The target is UPF0102 protein DRH79_02240 from Cloacimonadota bacterium.

Target sequence: MNLEHNKRLGQSGEDSAVDFLLSNGYKIITRNYHSAYGEIDIIALKDDTIVFIEVKTRSSNTEAALNSVSVSKQTKLTKTASIFLSQHTSYEQLATRFDVISIIHKSNRQQLNHLKDAF

Starting nanobody, numbered sequentially rather than by an antibody scheme: QVQLQESGGGLVQAGGSLRLSCAASGYTVSSYVNGWYRQAPGKEREFVAAILSGDVTAYADSVKGRFTISRDNAKNTVYLQMNSLKPEDTAVYYCAAKPSGYPGYKYWGQGTQVTVSS

This is the structural model for those sequences.
């Protein structure tokens, strides 16, 4: 699988994640937020909680692989989230949460799973 | 103008099955995000299932494994197959539609009652 195919799958999966979040009462603050340490796929707001979301668009054969985010990736996400909050002081008093949305292949179709508070 | 018409609701025994239909006009179901919501008396409307962009399905945790959302593009109709029904599934079921990326559902049906008796 080439790099362009993987990038295209990631972007399609991110669109599906946004649609799901909007359908569930989330407000999308921004997508693809970059820092010197990394990138956060989606930053959203619900019920006075800022939610930082990693979207995984490649299926695995196990649920453990669906939910795993490496310690290195967790560190990058946490540092990037801290930069976001420092630049948006209006959110400073809100609770924060890190979620994973994974899209997996089931029965000749894709199904979205949302793991709240994944780390 | 967009119209959504639900049908297929009714009274069913616990453990039974129903299939809801949402016939759409004024838009092409394959081009929109299509969803099902339900509202029980005295409760807020809650998400049940959706077909999202890229034909990705999503379900509320309470219905996973029991409900299946699908569509028939030739009939411009969205379905909700509900199996292993429980009394807590009793609600008015609404279909809804929106363009991808739109912040809320733009179009709603009038609702169809589903009642699950023990």
């Amino acid at each position: 699988m080439n790099l362009e195919h993987n990038k295209r799958l990631g972007q399609s999966g991110e669109d599906s994640a946004v649609d799901f979040l909007l359908s569930n009462g989330y407000k999308i603050i921004t997508r693809n937020y970059h820092s010197a340490y990394g990138e956060i796929d989606i930053i959203a707001l619900k019920d006075d909680t800022i939610v930082f979301i990693e979207v995984k668009t490649r299926s695995s054969n196990t649920e453990a692989a669906l939910n795993s985010v490496s310690v290195s990736k967790q560190t990058k996400l946490t540092k990037t989230a801290s930069i976001f909050l420092s630049q948006h002081t209006s959110y400073e008093q809100l609770a924060t949460r890190f979620d994973v949305i994974s899209i997996i292949h089931k029965s000749n179709r894709q199904q979205l799973n949302h793991l709240k508070d994944a780390f | 103008q967009v119209q959504l018409q639900e049908s297929g609701g009714g009274l069913v025994q616990a453990g039974g099955s129903l299939r809801l239909s949402c016939a759409a006009s004024g838009y092409t179901v394959s081009s929109y995000v299509n969803g099902w919501y339900r509202q029980a008396p005295g409760k807020e409307r809650e998400f049940v299932a959706a077909i999202l962009s890229g034909d990705v399905t999503a379900y509320a945790d309470s219905v996973k494994g029991r409900f299946t959302i699908s569509r028939d593009n030739a009939k411009n109709t969205v379905y909700l197959q509900m199996n292993s029904l429980k009394p807590e599934d009793t609600a008015v079921y609404y279909c809804a539609a929106k363009p991808s990326g739109y912040p809320g559902y733009k179009y709603w049906g009038q609702g169809t009652q589903v009642t699950v008796s023990s």

Every structure and effect described here comes from comparing computed predictions, and none is measured.

## Step 1: Val56

Val56 to Leu lengthens a CDR2 side chain that packs against the target's Ser16, Ile103, Gln110, Gln111 and Leu112. Predicted binding worsens sharply, and no reliable pose emerges. Wedged between a target helix and strand, this position probably has little room for a longer side chain.

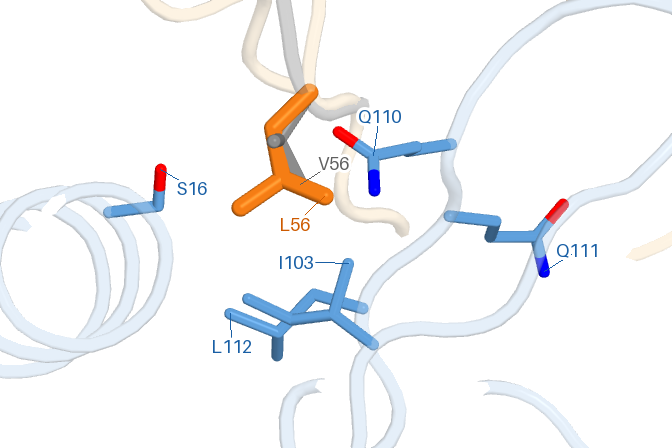
Val56 to Leu, overlaid on the parent's pose near target Ser16, Ile103 and Gln110 to Leu112, with the old side chain gray, the new one orange and target residues blue. In every panel, a dashed line is a polar contact in that particular model; only those that persist from model to model count as bonds in the text.

## Step 2: Ala58 and Tyr102

Ala58 to Gly removes a methyl group resting on target Phe20 and Leu112, while Tyr102 to Pro replaces a CDR3 residue that grazes target Leu22. The prediction flags a large affinity loss, with no dependable placement. Lost packing or altered backbone flexibility could be responsible.

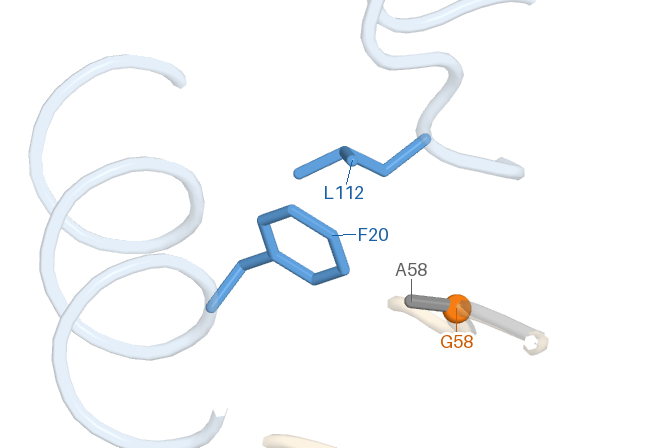
Ala58 to Gly on the parent's pose, beside target Phe20 and Leu112.

## Step 3: Four loop positions

Leu52 to Gly, Gly54 to Ser, Ala58 to Asp and Ser100 to Gly come together. Leu52 packs on target Ser16, Asp19, Phe20 and Leu112, Gly54 brushes Gln110, Ala58 meets Phe20 and Leu112, and Ser100 hydrogen-bonds to Asp19.

Modelled binding falls far below the parent's, and the pose is unresolved. Stripping hydrophobic cover while placing a charge beside it is plausibly costly, though no swap is isolated.

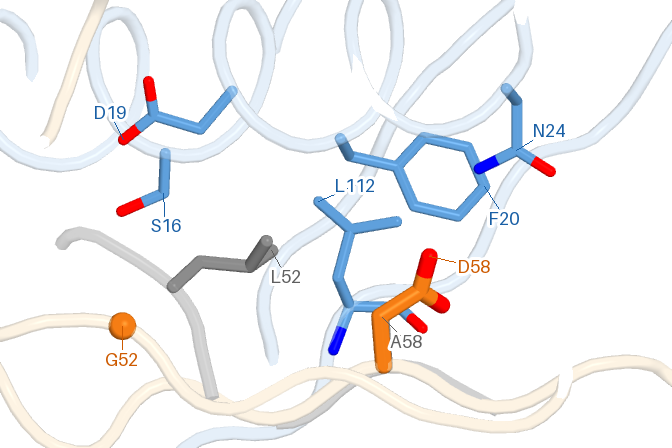
Leu52 to Gly and Ala58 to Asp on the parent's pose, near target Ser16, Asp19, Phe20 and Leu112.

## Step 4: Leu52

Leu52 to Phe puts a ring in place of the side chain spanning target Ser16, Asp19, Phe20 and Leu112. The predicted verdict is weaker binding.

Phe52 keeps only Asp19 and Phe20. Binder Ser53 also loses its hydrogen bond to Asp19, and Val56 leaves target Gln111 and Leu112. The ring seems too bulky to let its neighbors settle.

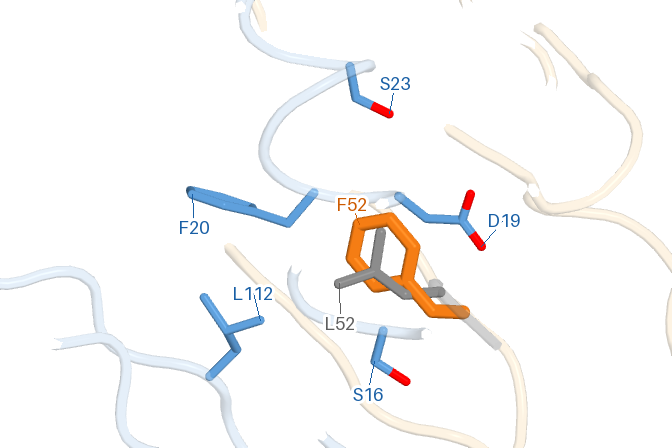
Leu52 to Phe among target Ser16, Asp19, Phe20, Ser23 and Leu112.

## Step 5: Tyr59

Tyr59 to Lys replaces a ring lying against target Gln111. A steep drop in affinity is predicted, and the binder cannot be placed with confidence. A flexible, charged chain is probably a poor substitute for a flat packing surface.

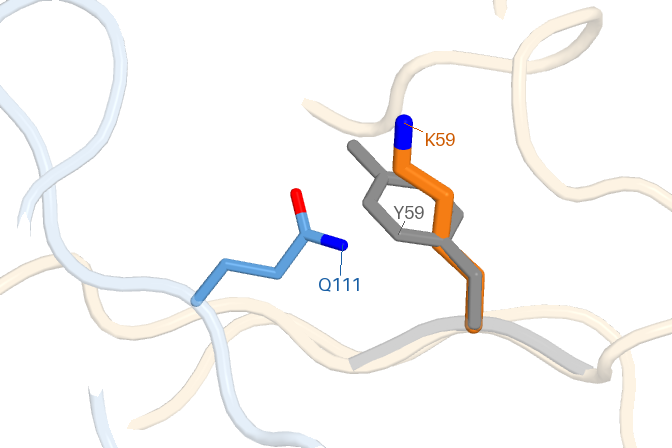
Tyr59 to Lys on the parent's pose, beside target Gln111.

## Step 6: Tyr102 and Pro103

Tyr102 to Ser and Pro103 to Gly trim adjacent CDR3 residues that only skim target Leu22. In computed binding, the variant gains over the parent, and both swaps carry forward.

The new residues still just skim Leu22, and binder Lys98 loses its salt bridge to target Asp19. The contacts do not explain the gain, although a more pliable loop may help.

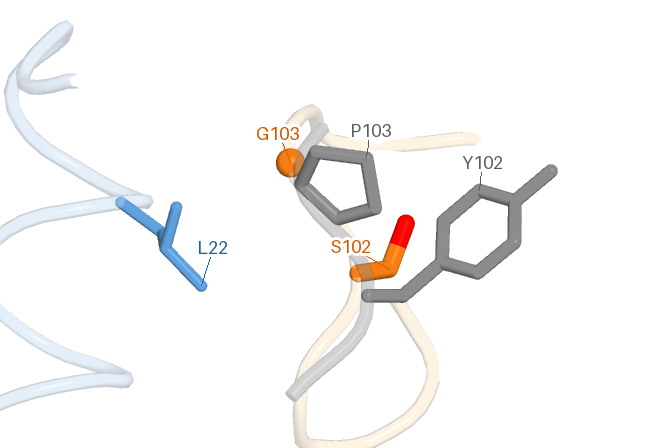
Tyr102 to Ser and Pro103 to Gly near target Leu22.

## Step 7: CDR2 and Gly101

The swaps are Ser53 to Lys, Thr57 to Met, Ala58 to Trp and Gly101 to Ile. Ser53 hydrogen-bonds to target Ser16 and Asp19. Thr57 touches Arg109, pairs its backbone with Gln110 and Leu112, and makes a side-chain hydrogen bond to the Gln110 backbone. Ala58 packs on Phe20 and Leu112, and the Gly101 backbone bonds to Asp19.

Predicted binding is much worse, with no credible pose. Every swap enlarges an interface residue, so crowding is a likely cause.

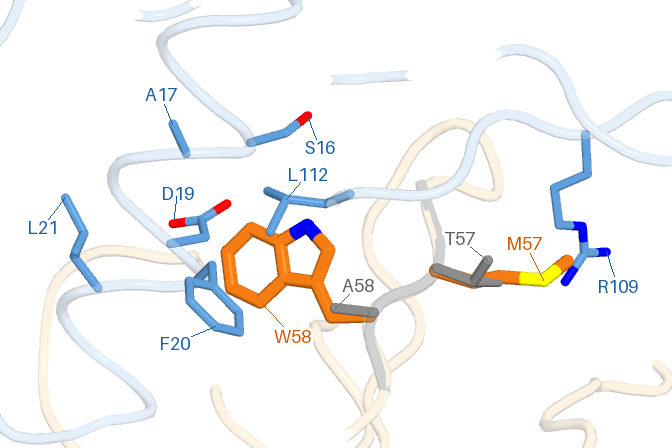
Ala58 to Trp and Thr57 to Met on the parent's pose, near target Asp19, Phe20, Arg109 and Leu112.

## Step 8: Ile51

Ile51 to Asp introduces a charge at a CDR2 position with no steady target contact. The prediction flags an affinity gain, and this variant becomes the parent.

Asp51 forms a salt bridge with target Arg109. Binder Lys98 regains its bridge to target Asp19, and framework Phe47 picks up target Ser23. The new charge pairing probably helps outweigh two costs: binder Arg71 now lies near the like-charged Arg109, and Val56 loses target Gln111.

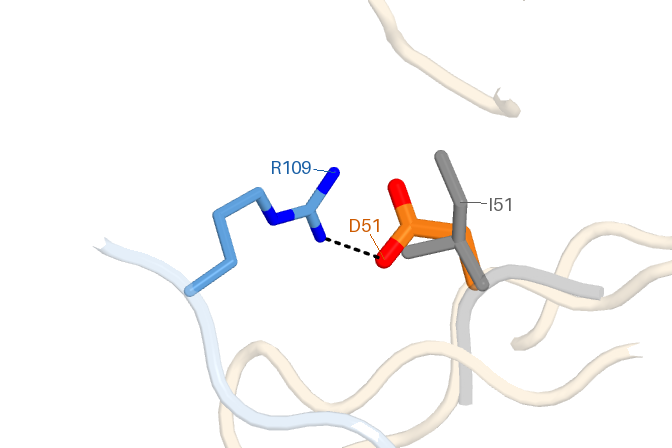
Ile51 to Asp beside target Arg109.

## Step 9: Positions 51, 59, 100 and 102

Asp51 to Ser, Tyr59 to Ser, Ser100 to Ile and Ser102 to Asp alter residues that respectively bridge to target Arg109, pack on Gln111, hydrogen-bond to Asp19 and graze Leu22. Modelled binding shows a loss relative to the parent.

Ser51 and Ser59 make no lasting contact, Ile100 hardly reaches Asp19, and Asp102 stays marginal. Binder Ser53 and Asp55 also lose their links to target Asp19 and Arg109. New hydrogen bonds from Ser53 to target Ser16 and from Gly54 to target Gln110 apparently cannot compensate.

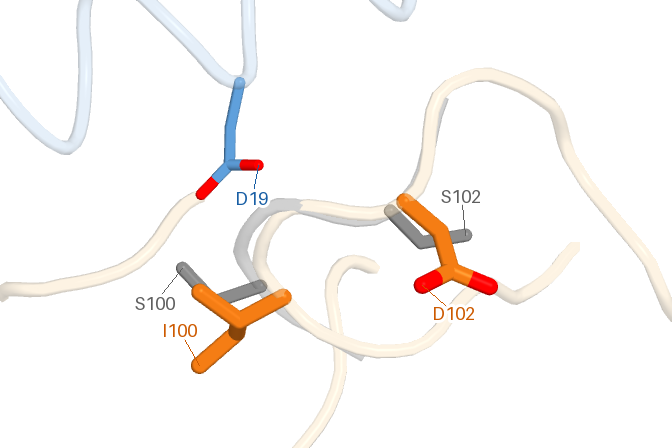
Ser100 to Ile and Ser102 to Asp, with target Asp19.

## Step 10: Thr57 and CDR3

Thr57 to Ile accompanies Lys98 to Phe, Gly101 to Leu and Gly104 to Ala. Thr57 bonds to the target strand at Gln110 and Leu112, Lys98 and Gly101 both engage target Asp19, and Gly104 has no stable contact.

The computed verdict is far weaker binding, without a trustworthy pose. Surrounding an aspartate with hydrophobic groups may leave its charge unsatisfied, but the swaps cannot be separated here.

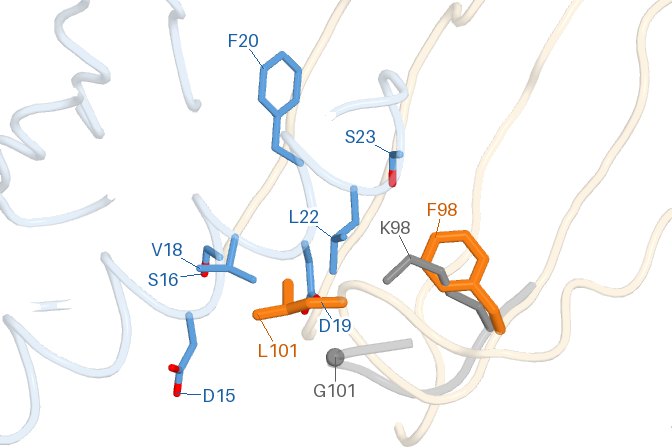
Gly101 to Leu and Lys98 to Phe on the parent's pose, along the target helix from Asp15 to Ser23.

## Step 11: Thr28 and Thr57

Thr28 to Ala changes a CDR1 residue with no steady contact, and Thr57 to Leu removes the hydroxyl bonded to the backbone of target Gln110. The pair is flagged for a predicted affinity loss.

Ala28 remains uninvolved. Leu57 keeps the backbone pairing and packs on target Arg109, but the hydroxyl bond is gone. Binder Asp51 and Asp55 lose their bridges to Arg109, and Phe47 leaves target Ser23. These losses may outweigh the new packing.

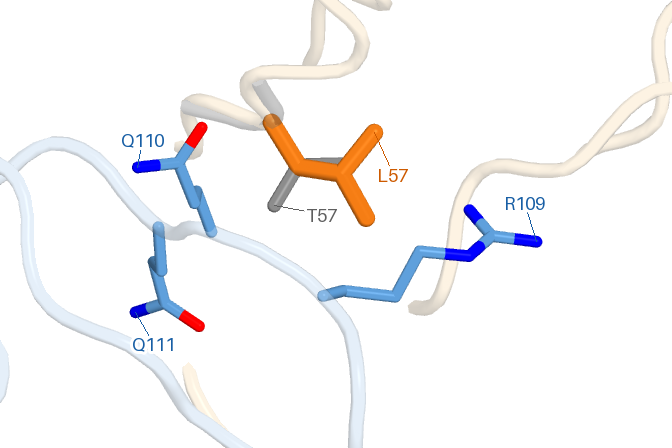
Thr57 to Leu beside target Arg109, Gln110 and Gln111.

## Step 12: Thr57

Thr57 to Leu now comes alone, again replacing the side chain bonded to the target's Gln110 backbone. Predicted binding is lower than the parent's.

Leu57 retains the backbone pairing and touches target Arg109, with which binder Asp55 also gains packing and a backbone hydrogen bond. On this parent, the threonine hydroxyl appears to be worth more than those additions.

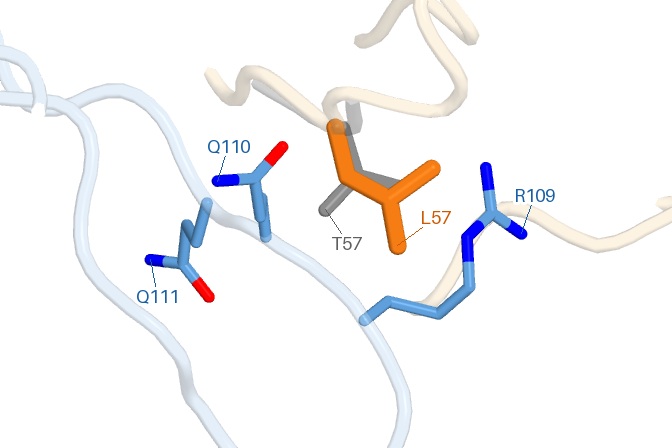
Thr57 to Leu against the target strand from Arg109 to Gln111.

## Step 13: CDR2 and Gly103

The swaps are Leu52 to Asn, Val56 to Thr, Thr57 to Tyr and Gly103 to Met. Leu52 covers target Ser16, Asp19 and Phe20, and Val56 covers target Ser16, Ile103, Gln110 and Leu112. Thr57 pairs with the target strand, and binder Gly103 brushes target Leu22.

Expected binding worsens greatly, and no firm pose is found. Making two packing residues polar is one plausible cause among the four changes.

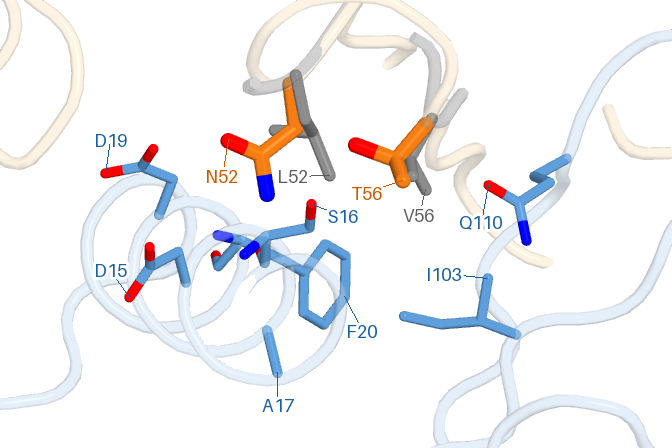
Val56 to Thr and Leu52 to Asn on the parent's pose, near target Ser16, Asp19, Phe20, Ile103 and Gln110.

## Step 14: Lys98

Lys98 to Gly removes the side chain that forms a salt bridge with target Asp19. The prediction flags a major affinity loss and leaves the pose uncertain. Since step 6 gained without this bridge, the lysine may also matter for its overall charge or for supporting CDR3.

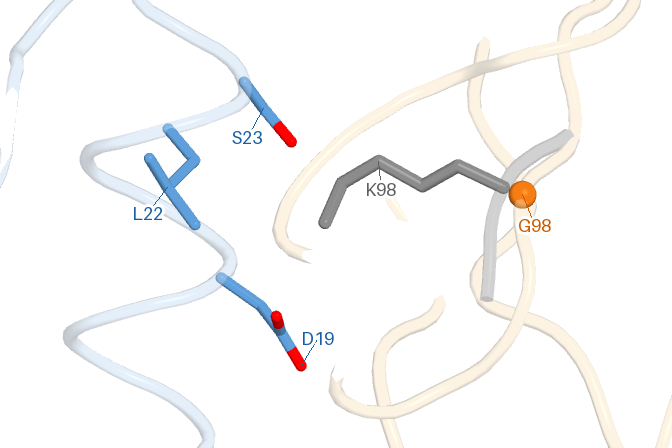
Lys98 to Gly on the parent's pose, near target Asp19, Leu22 and Ser23.

## Step 15: Thr57 and Lys98

Thr57 to Leu and Lys98 to Gly together remove the side-chain bond to target Gln110 and the bridge to target Asp19. Modelled binding ends up far below the parent's.

The binder shifts position. Leu57 holds the strand pairing and meets target Arg109, but Gly98 makes no steady contact and Phe47 loses target Ser23. The result is consistent with the cost of each swap alone.

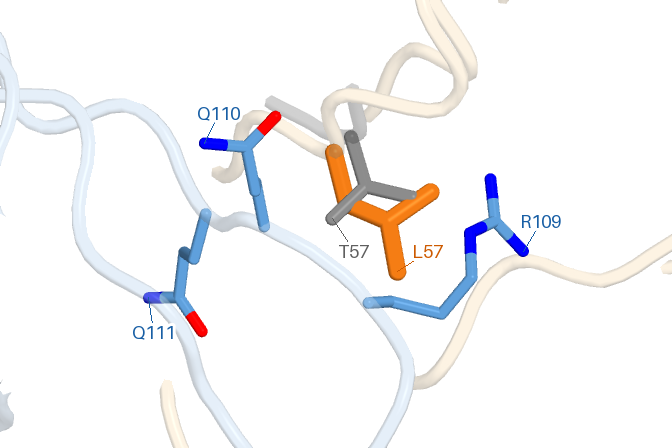
Thr57 to Leu, with target Arg109, Gln110 and Gln111.

## Step 16: Tyr32 and Thr57

Tyr32 to Arg changes a CDR1 residue without a stable contact, while Thr57 to Leu again removes the hydroxyl bond to target Gln110. The predicted verdict is weaker binding.

Arg32 finds no partner, and Leu57 makes its usual backbone bonds and contact with target Arg109. The added charge seems to offer nothing that offsets the swap at position 57.

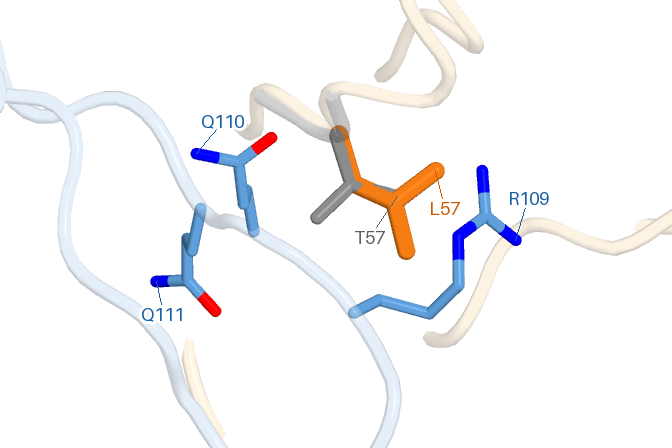
Thr57 to Leu alongside target Arg109 to Gln111.

## Step 17: Lys98

Lys98 to Phe exchanges the partner of target Asp19 for a large, neutral ring. A large affinity loss is predicted, with no reliable pose. Neither glycine nor phenylalanine can stand in here, which suggests that lysine's charge or flexible reach matters more than bulk.

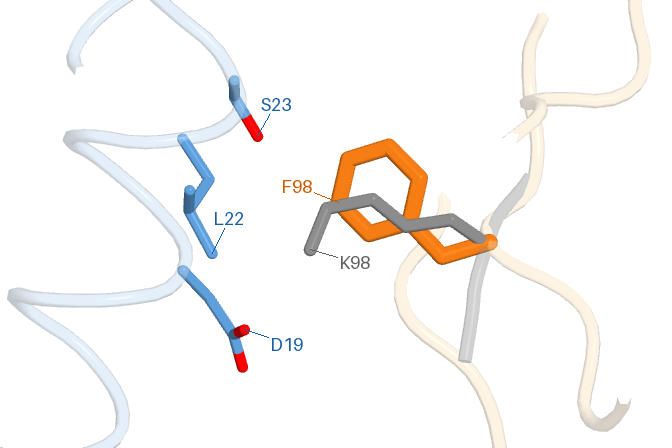
Lys98 to Phe on the parent's pose, beside target Asp19, Leu22 and Ser23.

## Step 18: Positions 28, 51, 57 and 59

Thr28 to Ala, Asp51 to Ile, Thr57 to Leu and Tyr59 to Phe come together. Thr28 has no steady contact, Asp51 bridges to target Arg109, Thr57 bonds to the target strand, and Tyr59 packs on target Gln111. Computed binding gains over the parent, and all four swaps carry forward.

Ala28 and Ile51 make no lasting contact. Leu57 packs on Arg109 and keeps the backbone pairing, Phe59 stays on Gln111, and binder Val56 regains Gln111. Binder Asp55 loses its bridge to Arg109 and Ala58 leaves target Leu112, but the like-charge approach of binder Arg71 to Arg109 also disappears.

The swaps at 28 and 57 lost ground in step 11, so the difference lies with Ile51, Phe59 or both. Arg109 may be served either by charge pairing or by hydrophobic packing, with a mixture working less well.

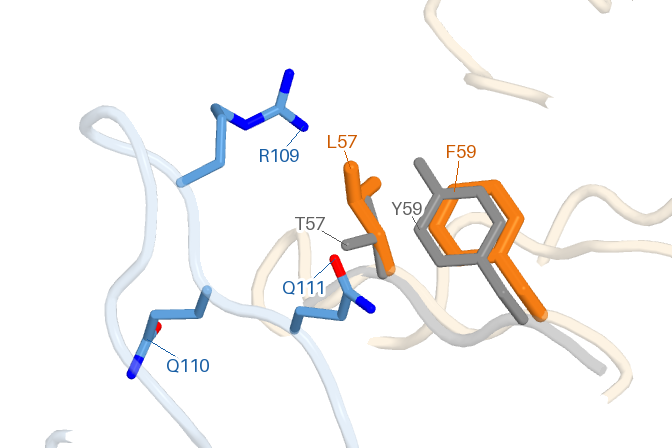
Thr57 to Leu and Tyr59 to Phe along target Arg109, Gln110 and Gln111.

## Step 19: Asp55

Asp55 to Leu makes hydrophobic a CDR2 residue that only brushes target Gln110. Predicted binding worsens severely.

Leu55 packs on target Gln110 and Leu112, but the pose moves, bringing binder Leu57 against target Asp19, Phe20 and Asn24. Binder Tyr37, Phe47 and Leu52 lose contacts with target Ser23, Asn24 and Asp19, respectively. The new packing apparently comes at the expense of the established fit along the helix.

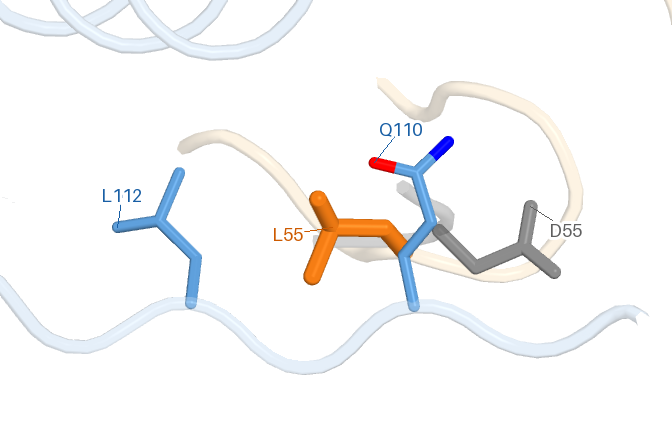
Asp55 to Leu near target Gln110 and Leu112, with the parent overlaid on the new pose.

## What the target wants

The best design comes from step 18. It has a confidently modelled interface and is predicted to bind far better than the start, from which it differs by Thr28 to Ala, Thr57 to Leu, Tyr59 to Phe, Tyr102 to Ser and Pro103 to Gly.

Final sequence: QVQLQESGGGLVQAGGSLRLSCAASGYAVSSYVNGWYRQAPGKEREFVAAILSGDVLAFADSVKGRFTISRDNAKNTVYLQMNSLKPEDTAVYYCAAKPSGSGGYKYWGQGTQVTVSS

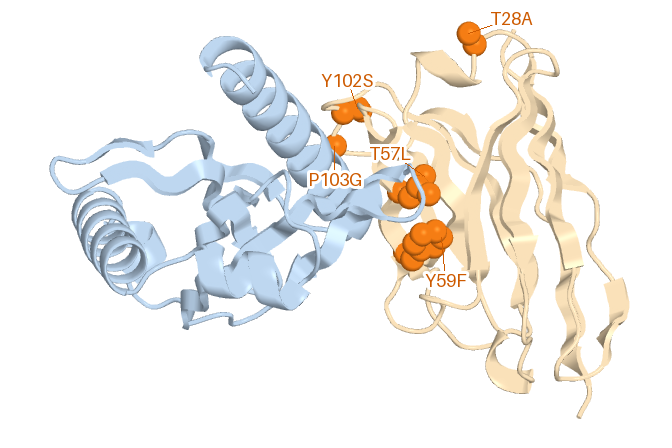
The final complex, with the target pale blue, the binder pale orange and side chains that differ from the start as orange spheres.

The predictions favor a binder that holds both the target's helix and its strand. On the helix, Asp19 wants polar partners: the charge of Lys98, the hydroxyls of Ser53 and Ser100, and the backbone of Gly101. Binder Tyr37, Phe47 and Tyr105 engage target Ser23, while small residues at binder positions 102 and 103 are favored as a pair.

Between helix and strand, the models prefer the closely fitted aliphatic side chains of Leu52, Val56 and Ala58. Along the strand, position 57 pairs its backbone with target Gln110 and Leu112, and an aromatic ring at 59 covers target Gln111. Target Arg109 accepts either Asp51 with Thr57, or Leu57 with Ile51 and Phe59.

The predictions argue against enlarging position 52 or 56, replacing Lys98 with a neutral residue, putting lysine at 59 or placing leucine at 55. They also show that a swap needs judging in context, since Leu57 lowers predicted binding on its own yet belongs to the best design.